Client: Which surface of the target does this antibody Fv cover? The target is a contact-dependent growth inhibition system immunity protein from an unclassified Curtobacterium.

Target sequence: MKPSLERLRELGALAPHVYDFLAAYFNYDWDLDYADAESLYADSLDRLRPTARDQYVAEARLLERELPDDESVLEYIYWVGAAIDFEGDFGVSPVEWLRGLVERLEHPRPLPSDHRESSSG

Starting Fv: VH: QVQLQQSGPRLVRPSQTLSLTCAISGDSVSSKRIFWSWIRQSPSRGLEWLGRTNYRNHWQNKYAVSVESRITVNPDTSRNQFTLQLNSVTPEDTALYYCARSPIGPFYDYGFDYWGQGTLVTVSS VL: QSALTQPASVSGSPGQSITISCTGTSSDVGYSIIVHWYQQHPDKAPKVLLYEVDYRPSGVSSRFSGSKSGNTASLTISGLQAEDQADYHCQSLALMFQEVFGGGTKLTVL

Computed backbone of the complex, before any changes:
Amino acid sequence: MKPSLERLRELGALAPHVYDFLAAYFNYDWDLDYADAESLYADSLDRLRPTARDQYVAEARLLERELPDDESVLEYIYWVGAAIDFEGDFGVSPVEWLRGLVERLEHPRPLPSDHRESSSG
Amino acid sequence: QVQLQQSGPRLVRPSQTLSLTCAISGDSVSSKRIFWSWIRQSPSRGLEWLGRTNYRNHWQNKYAVSVESRITVNPDTSRNQFTLQLNSVTPEDTALYYCARSPIGPFYDYGFDYWGQGTLVTVSS
Amino acid sequence: QSALTQPASVSGSPGQSITISCTGTSSDVGYSIIVHWYQQHPDKAPKVLLYEVDYRPSGVSSRFSGSKSGNTASLTISGLQAEDQADYHCQSLALMFQEVFGGGTKLTVL
Repeated sequence: MKPSLERLRELGALAPHVYDFLAAYFNYDWDLDYADAESLYADSLDRLRPTARDQYVAEARLLERELPDDESVLEYIYWVGAAIDFEGDFGVSPVEWLRGLVERLEHPRPLPSDHRESSSG
Repeated sequence: QVQLQQSGPRLVRPSQTLSLTCAISGDSVSSKRIFWSWIRQSPSRGLEWLGRTNYRNHWQNKYAVSVESRITVNPDTSRNQFTLQLNSVTPEDTALYYCARSPIGPFYDYGFDYWGQGTLVTVSS
Repeated sequence: QSALTQPASVSGSPGQSITISCTGTSSDVGYSIIVHWYQQHPDKAPKVLLYEVDYRPSGVSSRFSGSKSGNTASLTISGLQAEDQADYHCQSLALMFQEVFGGGTKLTVL
């Protein structure tokens, strides 16, 4: 089912942290900054602290419930303007990609030794 | 070292347009994964976010609902700055205006990590 | 009308602990659980004090700590000192991409 533009805007507004992440990290030049999607996820999603992670999980799960098929996920990602090649970058369908996003948020990989620096704490 | 230097008039007449400029050093207004915001502060309203711009192959703007019909934020890559334009001002727009930077990202949401020095703008006849 | 509610003022004596609350609306989808705290001394721009509820940047005293329960975030200052006298603001990202600040809390050290 192809969602309307109004519906896409509503979903973006309900999931603003995930929207901002997708738009900023999967910009059209992202493959100049990261060798692959795995390295992008390692530098971003895997480094979330627990409280921030809970928010991203809640938003991603909402998107998964409201975008139940390949067409709706594809239309959402196009509307966001995220440069995601589902098959080329991830080897999956749009729905499988969204499920994978939720899974990665819920079960981050171990942090790499050279991760983004944060304030001590 | 990122620094934000503000400029613009400090007195504006009602119904006119308030225009402020924020010049950036130590970073680029077109930096990936950075929001550039305008925030104002008044005794009656406290801190109030007004709007932001960011670059990702094109400029993307978001505005506070309270001012969205009157506000424009304009980036300028050639001068490495961004401006606030607030139309049809009233005395209720009298405030201390700040520009501010915030990183975009899921790693740490850093909030507004660098602020300009502030510009007190009075709207009075 | 801030969507984040803070007490207007709080006071304490040197050495005491004080807590400043920041409460969002009860809407389950209305406000982010990611809350930042800013300290603002007179005639200065705000400065990030804590981000993501309880993460303390380098250079911020361990006397400052944060927590969240339900829709309420809390900033706690232990061992209160004269230089802690300032305004304190909470901030979060709300629905519709709205960055919102609390009304602010003036802390007076007696």

Consultant: A mostly helical face. The heavy chain covers target D20, A24, Y25 and their surroundings, while the light chain covers G12 to Y19 and R49 to Q55. Numbering is sequential along each chain, with no antibody scheme. All structures and outcomes here are predictions, with no experimental measurements behind them. Each variant is compared with the reference, meaning the best design so far.

Client: Could heavy-chain Y108F + light-chain L93F weaken the interaction?

Consultant: Yes, a large loss is predicted. In the reference, heavy-chain Y108 rests on target S118, and light-chain L93 on target P16 and H17. One swap removes a hydroxyl and the other adds bulk, but the variant has no reliable pose to show which matters.

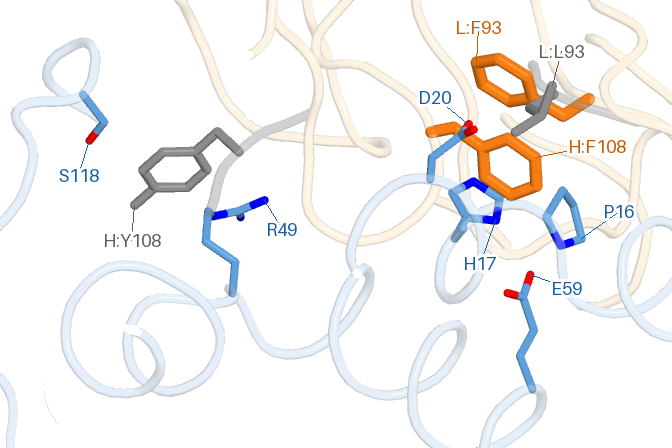
Heavy-chain Y108F + light-chain L93F overlaid on the reference pose, with old side chains gray, new ones orange and target residues, including P16, H17 and S118, blue. Throughout, dashed lines are the polar contacts of just the one model drawn; the discussion ignores those that don't recur across predictions.

Client: Is binding preserved with light-chain Y51G+D54L?

Consultant: No, predicted binding falls sharply, and the Fv cannot be placed with confidence. Light-chain Y51 only grazes target R49, but D54 forms a salt bridge with it. Leucine cannot pair with that charge, a plausible cost.

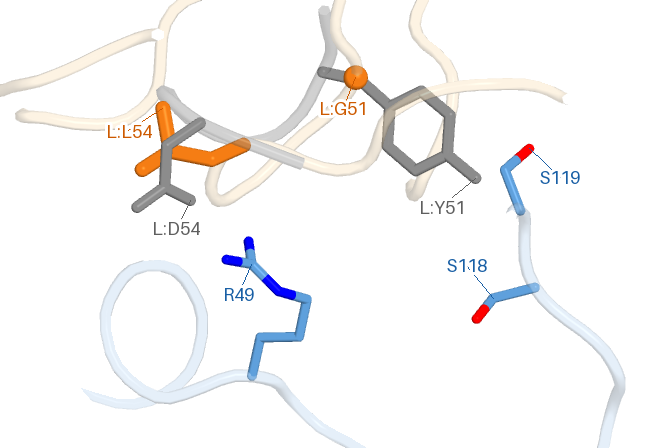
Light-chain Y51G+D54L overlaid on the reference pose near target R49.

Client: Which binds more tightly, light-chain Y55Q+L93G or the reference?

Consultant: The reference, by a wide computed margin. The swaps remove a ring from target R49 and S118, and a leucine from target P16 and H17. Lost packing may be responsible, though no dependable pose confirms it.

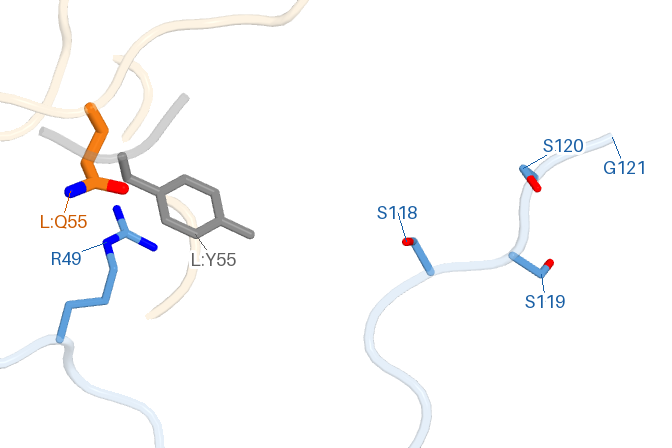
Light-chain Y55Q beside target R49 and S118.

Client: Does heavy-chain G105F + light-chain I33H+E52D strengthen binding?

Consultant: No, modelled binding gets much weaker. Originally, the backbones of heavy-chain G105 and light-chain I33 hydrogen-bond to target Y56 and Q55 respectively, and light-chain E52 pairs with target R49. Phenylalanine might crowd a spot that suits glycine, but the pose is uncertain and the swaps cannot be separated.

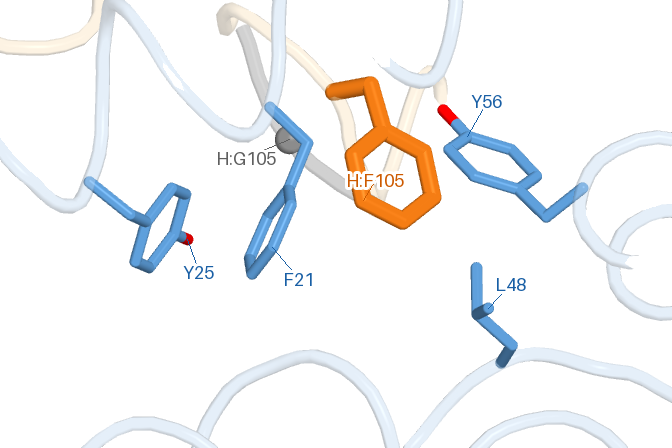
Heavy-chain G105F among target F21, Y25, L48 and Y56.

Client: Could light-chain E52Y+L93T weaken the interaction?

Consultant: Yes, it is expected to weaken it greatly. Tyrosine cannot keep the salt bridge to target R49, and threonine offers target P16 and H17 less nonpolar surface. Without a trustworthy pose, both explanations remain inferences.

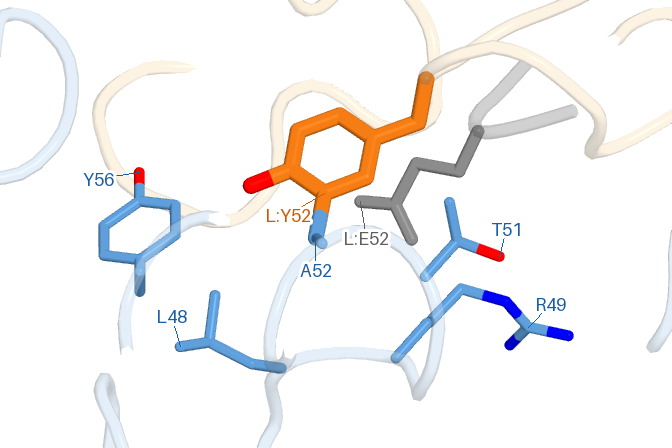
Light-chain E52Y near target L48, R49 and T51.

Client: Is binding preserved with heavy-chain F107P + light-chain M96G?

Consultant: Preserved and greatly improved in the prediction, so this becomes the reference. Heavy-chain F107 leans on target R47, whereas proline lightly brushes it and its neighbours. Light-chain G96 gives up packing against target A13 but keeps the backbone hydrogen bond. Heavy-chain R56 also gains bonds to the target backbone at A23 and G81. Rigid proline and flexible glycine may help their loops settle, though neither earns the credit alone.

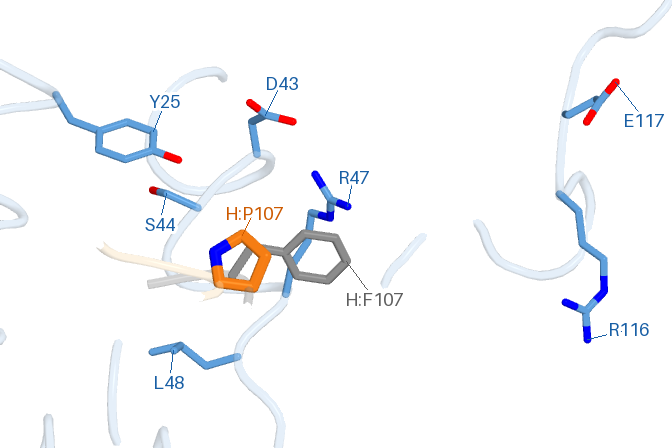
Heavy-chain F107P beside target Y25, S44, R47 and L48.

Client: Compare light-chain Y31L+L93N with the reference: which binds more tightly?

Consultant: The variant is predicted to, and both swaps carry forward. Light-chain N93 hydrogen-bonds to target H17, where leucine only packs, while L31 loses a faint contact with target Q55. Heavy-chain D109 also gains a bond to target Y56. A small amide plausibly suits the polar histidine ring, although its effect is not isolated.

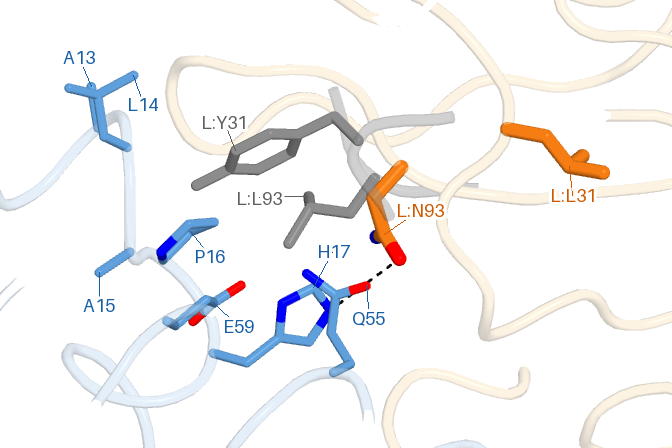
Light-chain Y31L+L93N with target P16, H17 and Q55.

Client: Does heavy-chain R56N + light-chain F97I strengthen binding?

Consultant: No, computed binding is far weaker. Heavy-chain R56 reaches the backbone of target V80, while the shorter asparagine bonds to that of A23. Light-chain F97 spreads across target G12, A13, P16 and Y19, where isoleucine finds no lasting contact. Lost reach and lost coverage may both count.

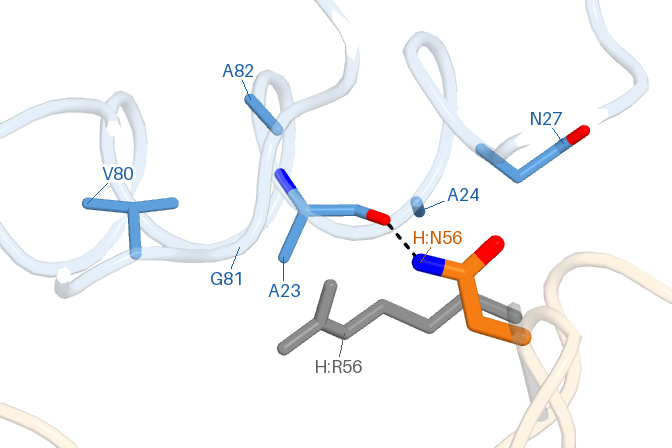
Heavy-chain R56N near target A23, N27 and V80.

Client: Could heavy-chain K32T+R33Y + light-chain Y51D weaken the interaction?

Consultant: Yes, the predicted drop is large, and no convincing pose emerges. Heavy-chain K32 and R33 both form salt bridges with target D33, so removing both charges beside this acidic patch may be costly. The light-chain swap near target R49 could also contribute.

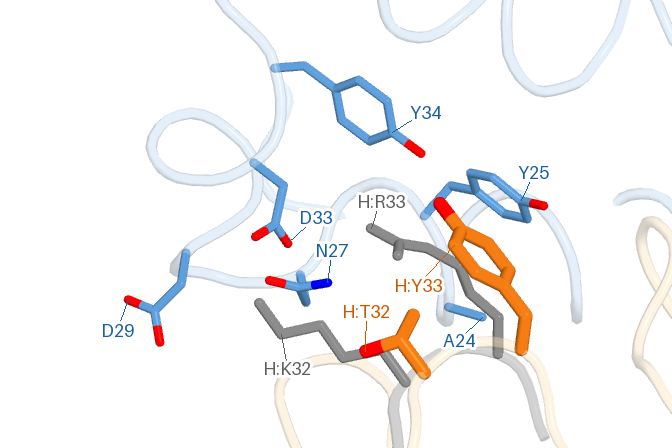
Heavy-chain K32T+R33Y overlaid on the reference pose near target N27, D29 and D33.

Client: Is binding preserved with heavy-chain K32R + light-chain Y55W?

Consultant: Yes, essentially preserved in the model, so the reference stays. Heavy-chain R32 trades a salt bridge with target D33 for one with D29 and hydrogen-bonds to N27. Light-chain W55 lies against target R49 as tyrosine does. Similar chemistry seems to do a similar job.

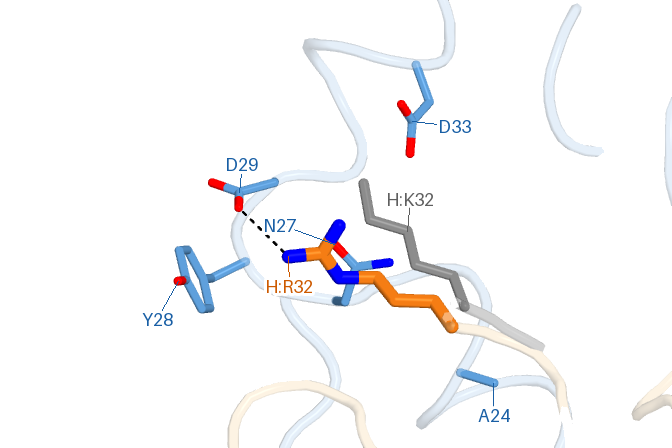
Heavy-chain K32R with target N27, D29 and D33.

Client: Which binds more tightly, heavy-chain K32Q+N57H + light-chain I33K or the reference?

Consultant: The reference, by prediction. Heavy-chain Q32 bonds to target N27 but forfeits the salt bridge, and H57 loses asparagine's bond to the target Y28 backbone. Light-chain K33 keeps its backbone bond to target Q55 but packs less widely. Any of these losses could matter.

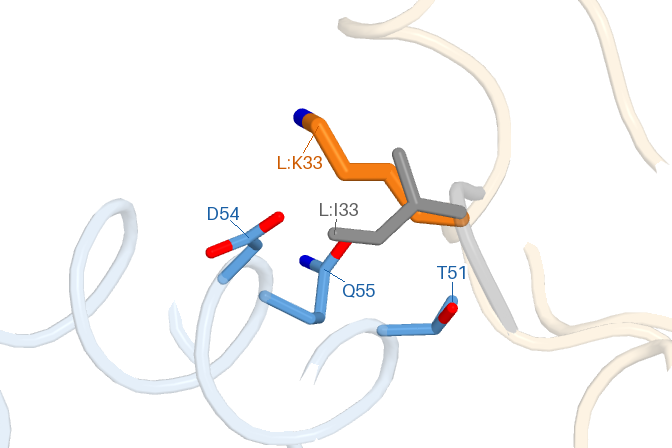
Light-chain I33K beside target T51, D54 and Q55.

Client: Does heavy-chain N57V+I104L + light-chain F97M strengthen binding?

Consultant: No, it is predicted to be much weaker, and the Fv shifts. Heavy-chain position 57 moves from target N27 and Y28 to D29 and L32, and position 104 from target D20 and A24 to Y25. Light-chain M97 leaves the patch around target P16 for D20. The original residues may together hold the Fv in register.

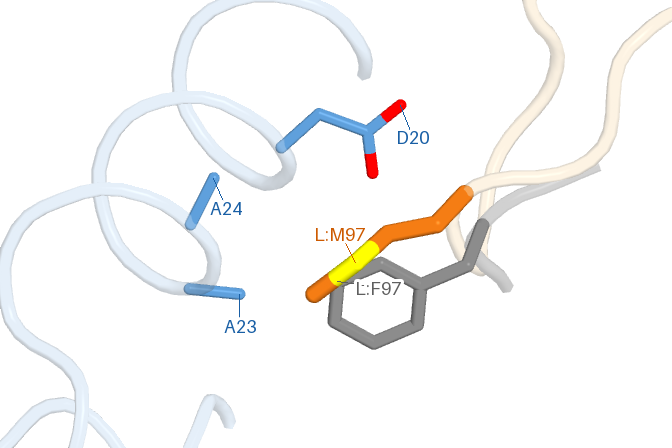
Light-chain F97M near target D20, A23 and A24, with the reference overlaid on the variant's pose.

Client: Could heavy-chain R33K + light-chain I33L+E52D weaken the interaction?

Consultant: Unlikely; it is predicted to strengthen it, and becomes the reference. Heavy-chain K33 exchanges the salt bridge to target D33 for a hydrogen bond to Y34, while heavy-chain K32 switches to target D29. Light-chain L33 merely skims target T51, and light-chain D52 touches target R49 without the former salt bridge. With so much lost, the contacts do not readily explain the gain.

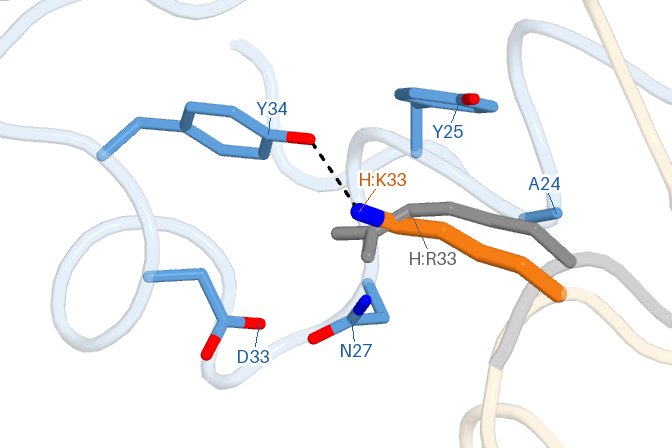
Heavy-chain R33K among target Y25, D33 and Y34.

Client: Is binding preserved with light-chain L33F+F97H?

Consultant: No, predicted binding is reduced. Light-chain position 33 hardly meets target T51 either way. Light-chain H97 bonds to the target G12 backbone and stays on P16 and Y19, but loses A13 and D20. This patch may prefer the larger, less polar ring.

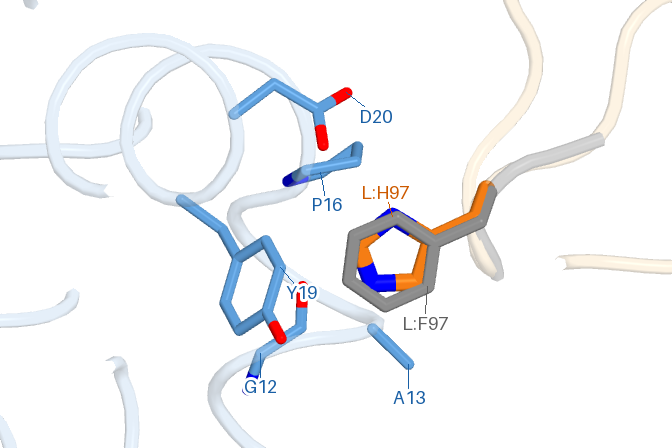
Light-chain F97H against target G12, P16 and Y19.

Client: Which binds more tightly, light-chain I34M+Y55M+L95P or the reference?

Consultant: The reference is predicted to, by far. Both methionines keep their predecessors' partners, but light-chain P95 abandons target L14 and P16. Heavy-chain D109 and Y110 also lose hydrogen bonds to target Y56 and D20 respectively, suggesting a disturbance that spreads across both chains.

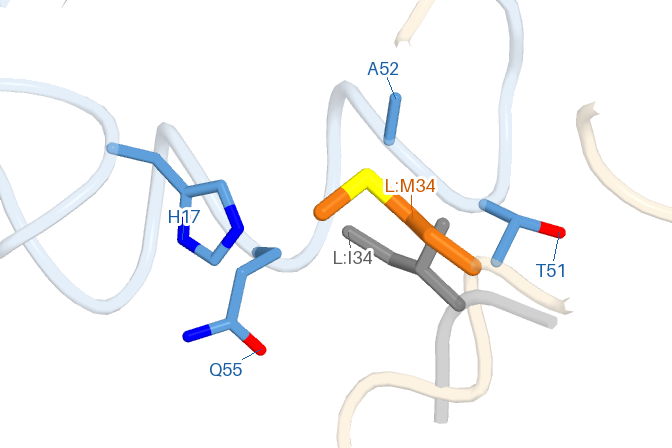
Light-chain I34M among target H17, T51, A52 and Q55.

Client: Which design is best overall?

Consultant: The one carrying heavy-chain R33K+F107P + light-chain Y31L+I33L+E52D+L93N+M96G. It is predicted to bind far better than the start, with a confidently modelled interface.

Its sequence: VH: QVQLQQSGPRLVRPSQTLSLTCAISGDSVSSKKIFWSWIRQSPSRGLEWLGRTNYRNHWQNKYAVSVESRITVNPDTSRNQFTLQLNSVTPEDTALYYCARSPIGPPYDYGFDYWGQGTLVTVSS VL: QSALTQPASVSGSPGQSITISCTGTSSDVGLSLIVHWYQQHPDKAPKVLLYDVDYRPSGVSSRFSGSKSGNTASLTISGLQAEDQADYHCQSNALGFQEVFGGGTKLTVL

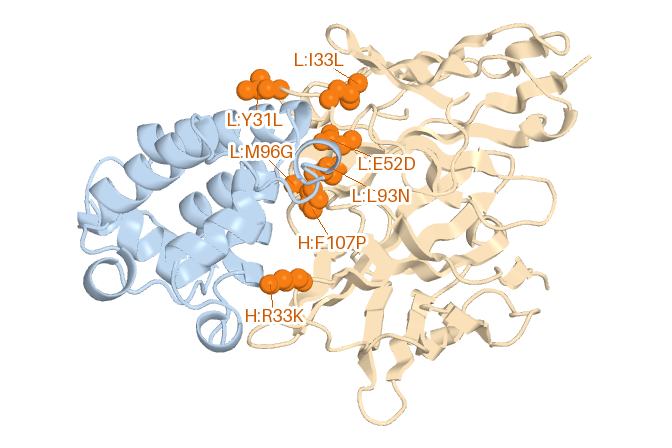
The final complex, with the target pale blue, the binder pale orange and side chains that differ from the start as orange spheres.

Client: What does this target want from a binder?

Consultant: The predictions favor complementary charges: heavy-chain R52 against target D20, lysine or arginine at heavy-chain 32 near target D29, and light-chain D54 against target R49, with an aromatic at light-chain 55 alongside.

They favor nonpolar cover from light-chain L95 and F97 around target P16, light-chain I34 near target A52, and heavy-chain I104, P106 and P107 along the helices. Hydrogen bonds come from a long heavy-chain R56 reaching target V80, small amides at heavy-chain 57 and light-chain 93 meeting target Y28 and H17, and heavy-chain D109 and Y110. At light-chain 96, the backbone seems sufficient.

They disfavor variants that neutralize heavy-chain 32 or light-chain 54, add bulk at heavy-chain 105, put proline at light-chain 95 or replace light-chain F97. Because every variant combines swaps, each of these single-position preferences is an inference.